The target is the tail tube GTA-gp10-like protein from Hyphomicrobiales.

Target sequence: MSTLSVNGARGEVALRVGGVDLVIAAEIGRLAAVSTALECKSFIDLYQRLLGAEVAATMAAIQHLTVKGDAGQAVQELRLTDFTACKNAFTAALMHHVGEDAGKDAAVKEGETATKKSPSPSETG

Starting nanobody, numbered sequentially: QVQLAESGGGLVQAGGSLRLSCAASGRTSSIFLMGWFRQAPGKERDFVAGIVVSTGNSYYADSVKGRFTITRDNYKNTLYLQMDSLKPEDTAVYYCKGIIPIPALDRAIGVWGQGTLVTVSS

Backbone model:
């Protein structure tokens, strides 16, 4: 149905708002842009506001997490009936990116000895 | 402080069904997102399905929509993946993942299970 390709391996998630198809991703730089727009105190504050379906957080997330599709038109068409879909899409996107390395890359920084893994040492948020 | 253990994998013929389980133990009340990923040989680990614990809302990769169903039994702290109409392309190690907030560190972390192998023969 959607004409936009979704790369699930890269953590992309489809989201339809009103009549607008989007693809979103919760990459750290995009999450930082949302946090800045909302003046969040922390990443935990950001996560809670995104999962709580706040109006301002939802609009900012649509603007900044969208990698494909017309985010501006989506915000204009956003209705109360779309908030559950937005919340669920943000949840899926966060699930892809949050703690990606925690269980798999216990040596992400240093100081662990039990299981050594070697995925990217770049941090996740 | 949270551990995840998958079970239910095995060998099945194309068109068949399997149900995977992921039992959570430890401080399971702190888990707010759970899901399944899979990794076929030589491939990256791909998202399969996820569920928001508090609402029960679920999401699916396009490749499994209509064939796989994710559910959670809050009483047993167990996540399930019902896999129907299995295809050889579904052959992979399936991993359970849970997302846990750590407010004291101002972040959230993911916890993975050990994986369970699903082999779909033609």
């Amino acid at each position: 149905m959607s004409t936009l390709s979704v790369n699930g391996a890269r953590g992309e998630v489809a989201l339809r708002v009103g009549g607008v198809d989007l693809v979103i991703a919760a990459e750290i730089g995009r999450l930082a842009a949302v946090s800045t727009a909302l003046e969040c105190k922390s990443f935990i504050d950001l996560y809670q506001r995104l999962l709580g379906a706040e109006v301002a957080a939802t609009m900012a997330a649509i603007q900044h997490l969208t990698v494909k599709g017309d985010a501006g038109q989506a915000v204009q068409e956003l209705r109360l009936t779309d908030f559950t879909a937005c919340k669920n899409a943000f949840t899926a996107a966060l699930m892809h990116h949050v703690g990606e390395d925690a269980g798999k890359d216990a040596a992400v920084k240093e100081g662990e000895t039990a299981t050594k893994k070697s995925p990217s040492p770049s941090e996740t948020g | 402080q949270v551990q995840l253990a998958e079970s239910g994998g095995g060998l099945v013929q194309a068109g068949g069904s399997l149900r995977l389980s992921c039992a959570a133990s430890g401080r399971t009340s702190s888990i707010f997102l759970m899901g399944w990923f899979r990794q076929a040989p030589g491939k990256e680990r791909d998202f399969v399905a996820g569920i928001v614990v508090s609402t029960g809302n679920s999401y699916y990769a396009d490749s499994v929509k209509g064939r796989f169903t994710i559910t959670r039994d809050n009483y047993k702290n167990t996540l399930y993946l019902q896999m129907d109409s299995l295809k050889p392309e579904d052959t992979a190690v399936y991993y359970c993942k849970g997302i846990i907030p750590i407010p004291a560190l101002d972040r959230a972390i993911g916890v993975w299970g050990q994986g369970t192998l699903v082999t779909v023969s033609s």

Nothing here was measured: structures and binding effects alike are computed predictions.

## Design 1: P101Y and I109N

We begin in the nanobody's CDR3, where Pro101 has no steady contact and Ile109 grazes target Val98 and Gly99. With P101Y and I109N, computed binding goes up. The pose shifts, Tyr101 packs against target Ile44, and Asn109 only brushes Gly99. The aromatic ring may cover exposed hydrophobic surface, though neither replacement is tested alone. This becomes the parent, our best design so far.

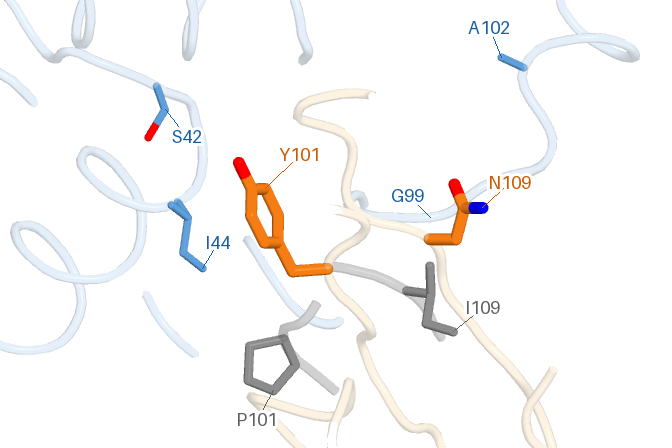
P101Y and I109N near target Ile44 and Gly99, with old side chains gray, new ones orange and target residues blue. In every panel, a dashed line is a polar contact in that particular model; some don't hold up in repeat predictions, and the text doesn't count them.

## Design 2: V52I and Y101G

Val52 in CDR2 rests on target Leu51, and Tyr101 on target Ile44. Combining V52I with Y101G is predicted to impair binding. In a shifted pose, Ile52 still meets Leu51, but Gly101 hardly reaches Ile44, and the binder's Phe32 loses Ile44 too. Uncovering that residue is a plausible cause.

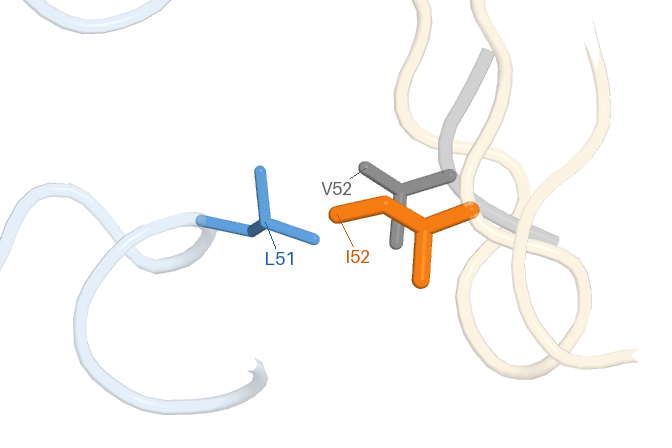
V52I beside target Leu51.

## Design 3: Y59R

Tyr59 in CDR2 hydrogen-bonds to the backbone of target Leu51 and lies against Lys87, Asn88 and Thr91. Y59R brings a large predicted gain and gives us a new parent. Arginine keeps those contacts and adds a hydrogen bond to Thr91, probably because its long, flexible donor side chain suits this polar patch. Elsewhere, binder Leu33 gains target Thr91, binder Asp106 gains target Phe43, and the backbone of binder Tyr60 bonds to target Asn88.

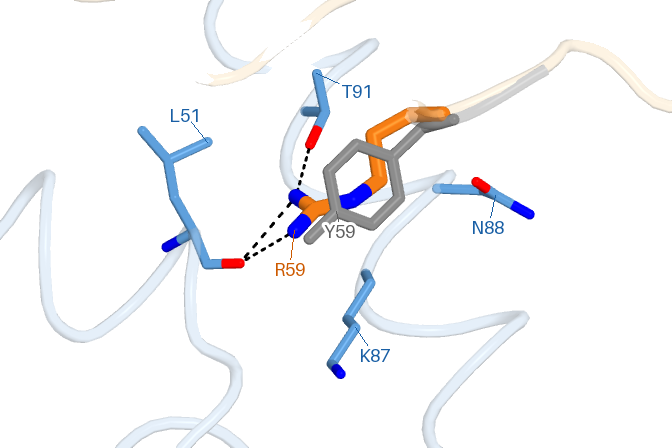
Y59R with target Leu51, Lys87, Asn88 and Thr91.

## Design 4: G110A

Gly110 in CDR3 skims target Val98 and Gly99. With G110A, computed binding goes down. Ala110 packs on Gly99 and forms a backbone hydrogen bond with it, but the pose moves. Binder Phe47 picks up target His96, while it and Leu33 lose target Thr91, and Tyr60 loses its bond to target Asn88. The losses seem to outweigh the gains.

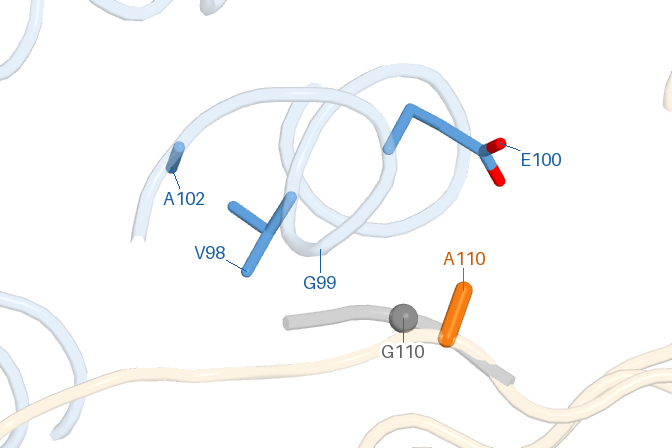
G110A near target Val98, Gly99 and Glu100.

## Design 5: K97Y and I99W

In CDR3, Lys97 packs on target Met95 and hydrogen-bonds to the backbones of Met95 and Val98, while Ile99 leans on both residues. After K97Y and I99W, the nanobody is far less likely to bind, by the model. No reliable pose emerges. The bulky rings may crowd the site, and tyrosine may be unable to reproduce lysine's bonds.

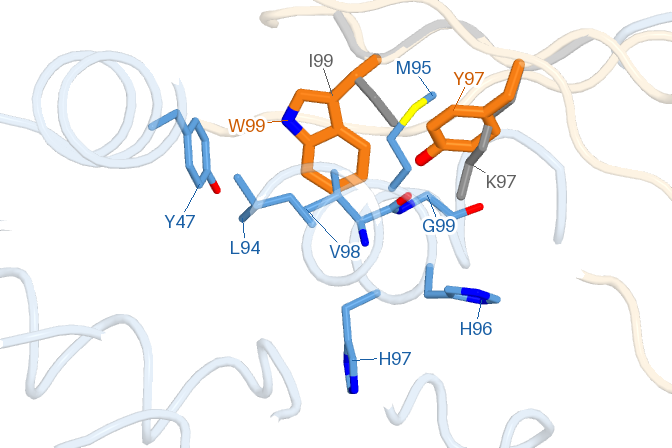
K97Y and I99W laid onto the parent's pose, near target Met95 and Val98.

## Design 6: M34L

Met34 in CDR1 makes only glancing contact with target Met95. M34L leaves computed binding about level, so we keep the parent. Leucine is just as marginal, as expected at a position that usually faces the nanobody's core. A new contact between binder Glu44 and target Gly8 brings no evident benefit.

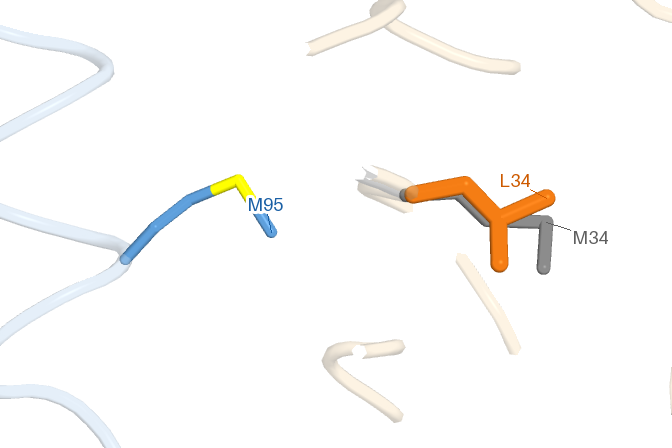
M34L beside target Met95.

## Design 7: L33N and M34S

Next we pair L33N with M34S. Leu33 sits against target Leu51, Thr91 and Met95, the last of which Met34 grazes. The predicted loss is large, and the model cannot place the binder confidently. Asparagine probably suits this mostly hydrophobic patch poorly, and serine could leave a cavity inside the nanobody.

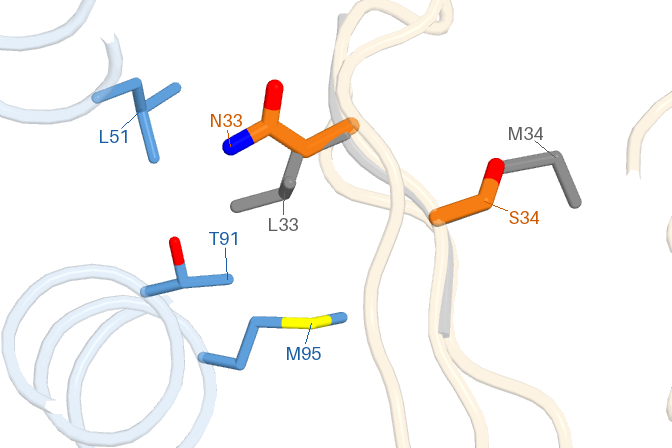
L33N and M34S laid onto the parent's pose, near target Leu51, Thr91 and Met95.

## Design 8: D106Q and N109V

Asp106 in CDR3 contacts target Ser42 and Phe43 and hydrogen-bonds to the Phe43 backbone; Asn109 brushes target Val98 and Gly99. With D106Q and N109V, computed binding drops sharply. The pose changes, Gln106 scarcely meets Phe43, and Val109 stays peripheral. Aspartate often caps the exposed backbone at the start of a helix, so losing it here is the likelier cause.

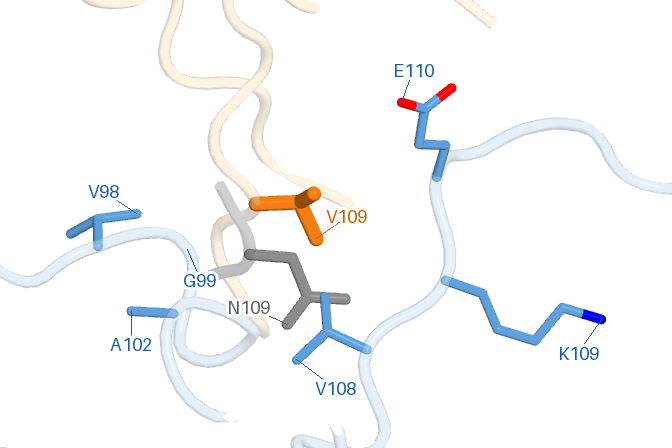
N109V near target Val98 and Gly99.

## Design 9: F32E and G110R

Phe32 in CDR1 nestles against target Ile44, Tyr47 and Leu51, while Gly110 lightly touches target Val98 and Gly99. Together, F32E and G110R are predicted to impair binding severely, leaving no trustworthy pose. A carboxylate would be costly to bury among those hydrophobic residues, and arginine may not fit in glycine's place.

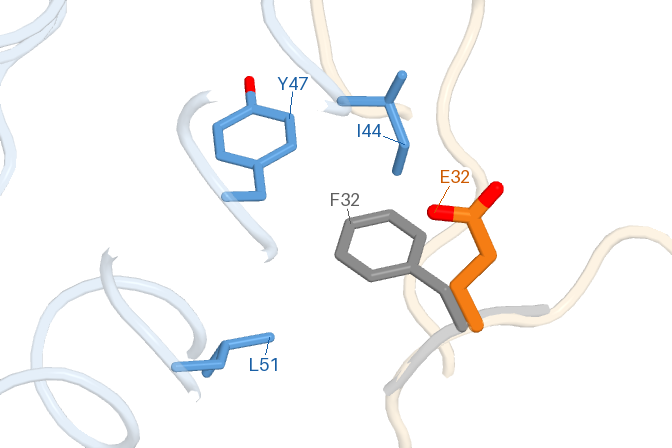
F32E laid onto the parent's pose, near target Ile44, Tyr47 and Leu51.

## Design 10: F32H and K97L

F32H changes that same ring, and K97L replaces the lysine bonded to the backbones of target Met95 and Val98. By the model, binding becomes much less likely. In a shifted pose, His32 packs and hydrogen-bonds with target Tyr47 but leaves Ile44 and Leu51. Leu97 touches target Met95 and Gly99 without lysine's bonds. Binder Val52 also loses Leu51, and new contacts from binder Leu33 and Trp112 apparently cannot compensate.

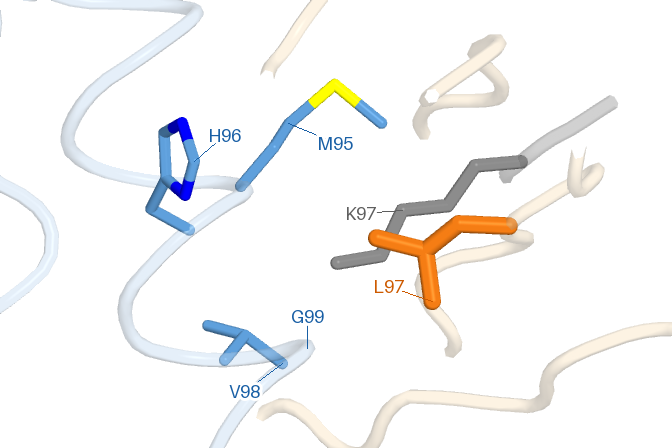
K97L near target Met95, Val98 and Gly99.

## Design 11: F32L and N109H

Here F32L alters the side chain covering target Ile44, Tyr47 and Leu51, and N109H the one skirting target Val98 and Gly99. We see a large predicted loss. Leu32 no longer reaches Leu51, binder Leu33 loses target Thr91, and His109 makes only faint contacts. Leucine may be too small for this patch, though histidine could share the blame.

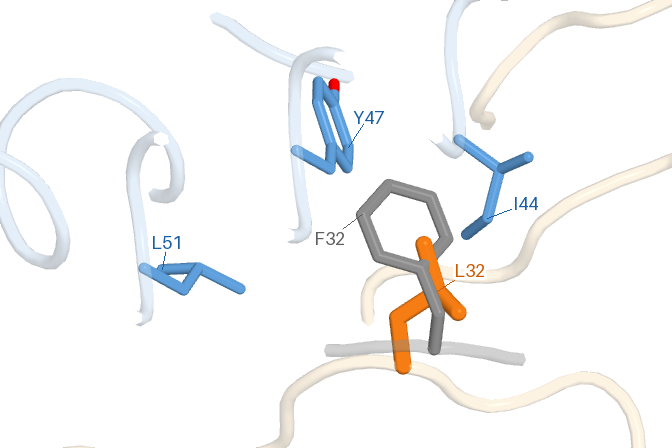
F32L with target Ile44, Tyr47 and Leu51.

## Design 12: I99L and G110A

Ile99 packs on target Met95 and Val98, and Gly110 grazes Val98 and Gly99. I99L with G110A is predicted to improve binding, making this the parent. Leu99 keeps isoleucine's partners and Ala110 settles on Gly99, while the pose shifts and binder Lys97 gives up its bond to Val98. Since G110A alone was unfavorable, I99L makes the difference in this pairing. Perhaps leucine's branching accommodates alanine without sacrificing the contacts at target Asn88 and Thr91.

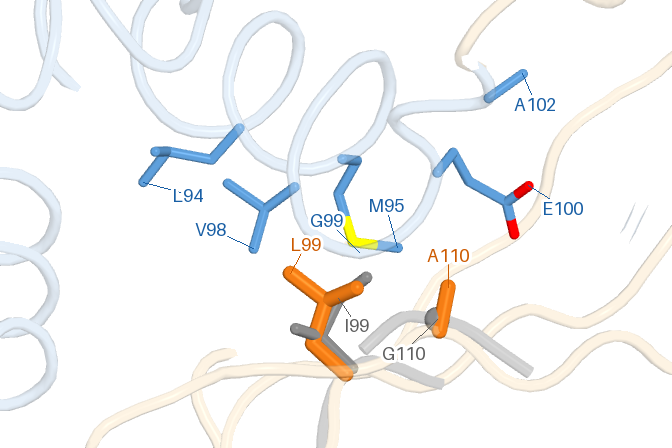
I99L and G110A near target Met95, Val98 and Gly99.

## Design 13: G35P and R59Q

Gly35 in CDR1 just reaches target Met95; Arg59 bonds to target Leu51 and Thr91 and lies along Lys87 and Asn88. Computed binding falls steeply with G35P and R59Q. Pro35 packs on Met95, and Gln59 trades arginine's hydrogen bonds for one to the Asn88 backbone. As the pose moves, binder Phe32 and Leu33 slip from target Ile44, Leu51 and Thr91 toward Phe43 and Tyr47. Glutamine's shorter reach could be responsible, as could proline distorting its strand.

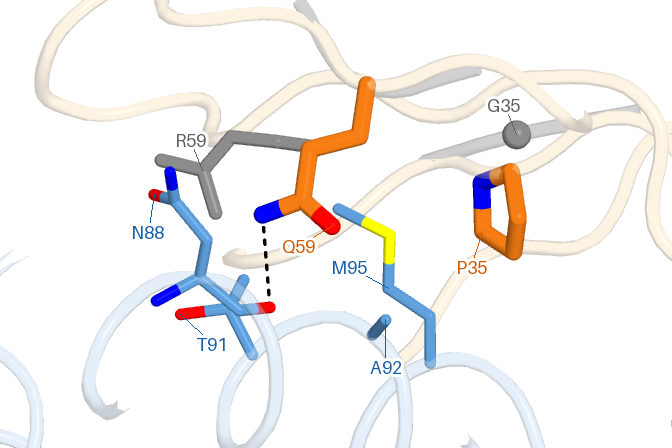
G35P and R59Q, with the parent laid onto the new pose, near target Asn88, Thr91 and Met95.

## Design 14: F32W

F32W enlarges the ring facing target Ile44, Tyr47 and Leu51. The result is a predicted loss. Tryptophan touches the same residues, so the contacts do not explain it; the larger ring may simply fit less comfortably.

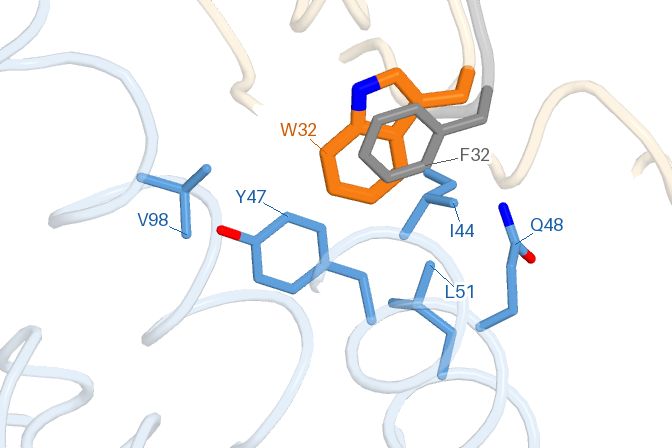
F32W with target Ile44, Tyr47 and Leu51.

## Design 15: D106Y and A108G

Asp106 holds target Ser42 and Phe43, and nearby Ala108 rests on target Tyr47. D106Y with A108G is predicted to weaken binding greatly, and no dependable pose is found. Tyrosine probably cannot mimic aspartate's backbone bond, while glycine removes a methyl group and may loosen CDR3.

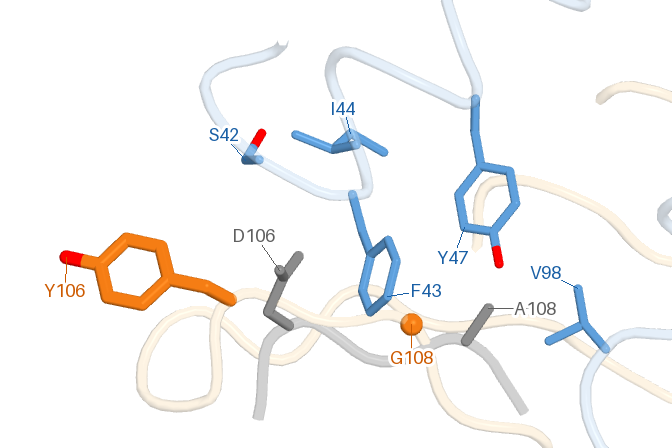
D106Y and A108G near target Ser42, Phe43 and Tyr47.

## What this target wants

The best overall is design 12, carrying Y59R, I99L, P101Y, I109N and G110A. By the model, it is far more likely to bind than the starting nanobody.

Final sequence: QVQLAESGGGLVQAGGSLRLSCAASGRTSSIFLMGWFRQAPGKERDFVAGIVVSTGNSRYADSVKGRFTITRDNYKNTLYLQMDSLKPEDTAVYYCKGLIYIPALDRANAVWGQGTLVTVSS

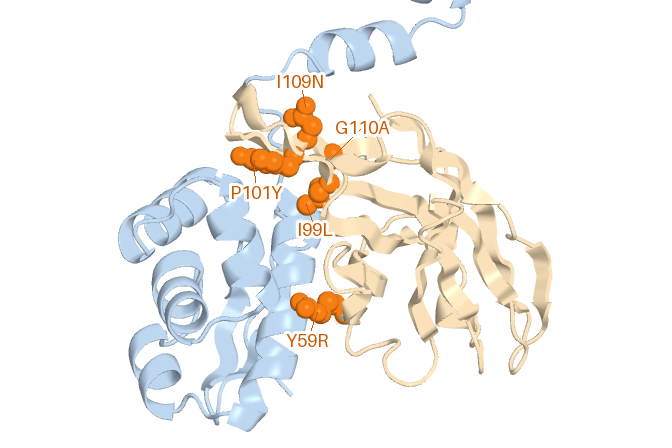
The final complex, with the target pale blue, the binder pale orange and side chains that differ from the start as orange spheres.

The predictions favor hydrophobic cover for target Ile44, Tyr47, Leu51 and Met95. The binder supplies it through Phe32, Leu33, Val52, Tyr101 and Ala108, with framework Phe37 and Phe47 on Met95. Phenylalanine looks best at position 32, although only tryptophan was compared in isolation. Around target Val98 and Gly99, modest aliphatic side chains are favored, with Leu99 and Ala110 taken as a pair.

They also favor well-placed hydrogen bonds: binder Arg59 to target Thr91 and the Leu51 backbone, Lys97 to the Met95 backbone, and Asp106 to the Phe43 backbone. Arg59 is the clearest single predicted gain.

The changes to avoid, judging mostly from paired replacements, are polar residues at binder positions 32 and 33, bulky rings at 97 and 99, removal of those hydrogen bonds, and any local contact won by pulling the binder off target Ile44, Leu51 or Thr91.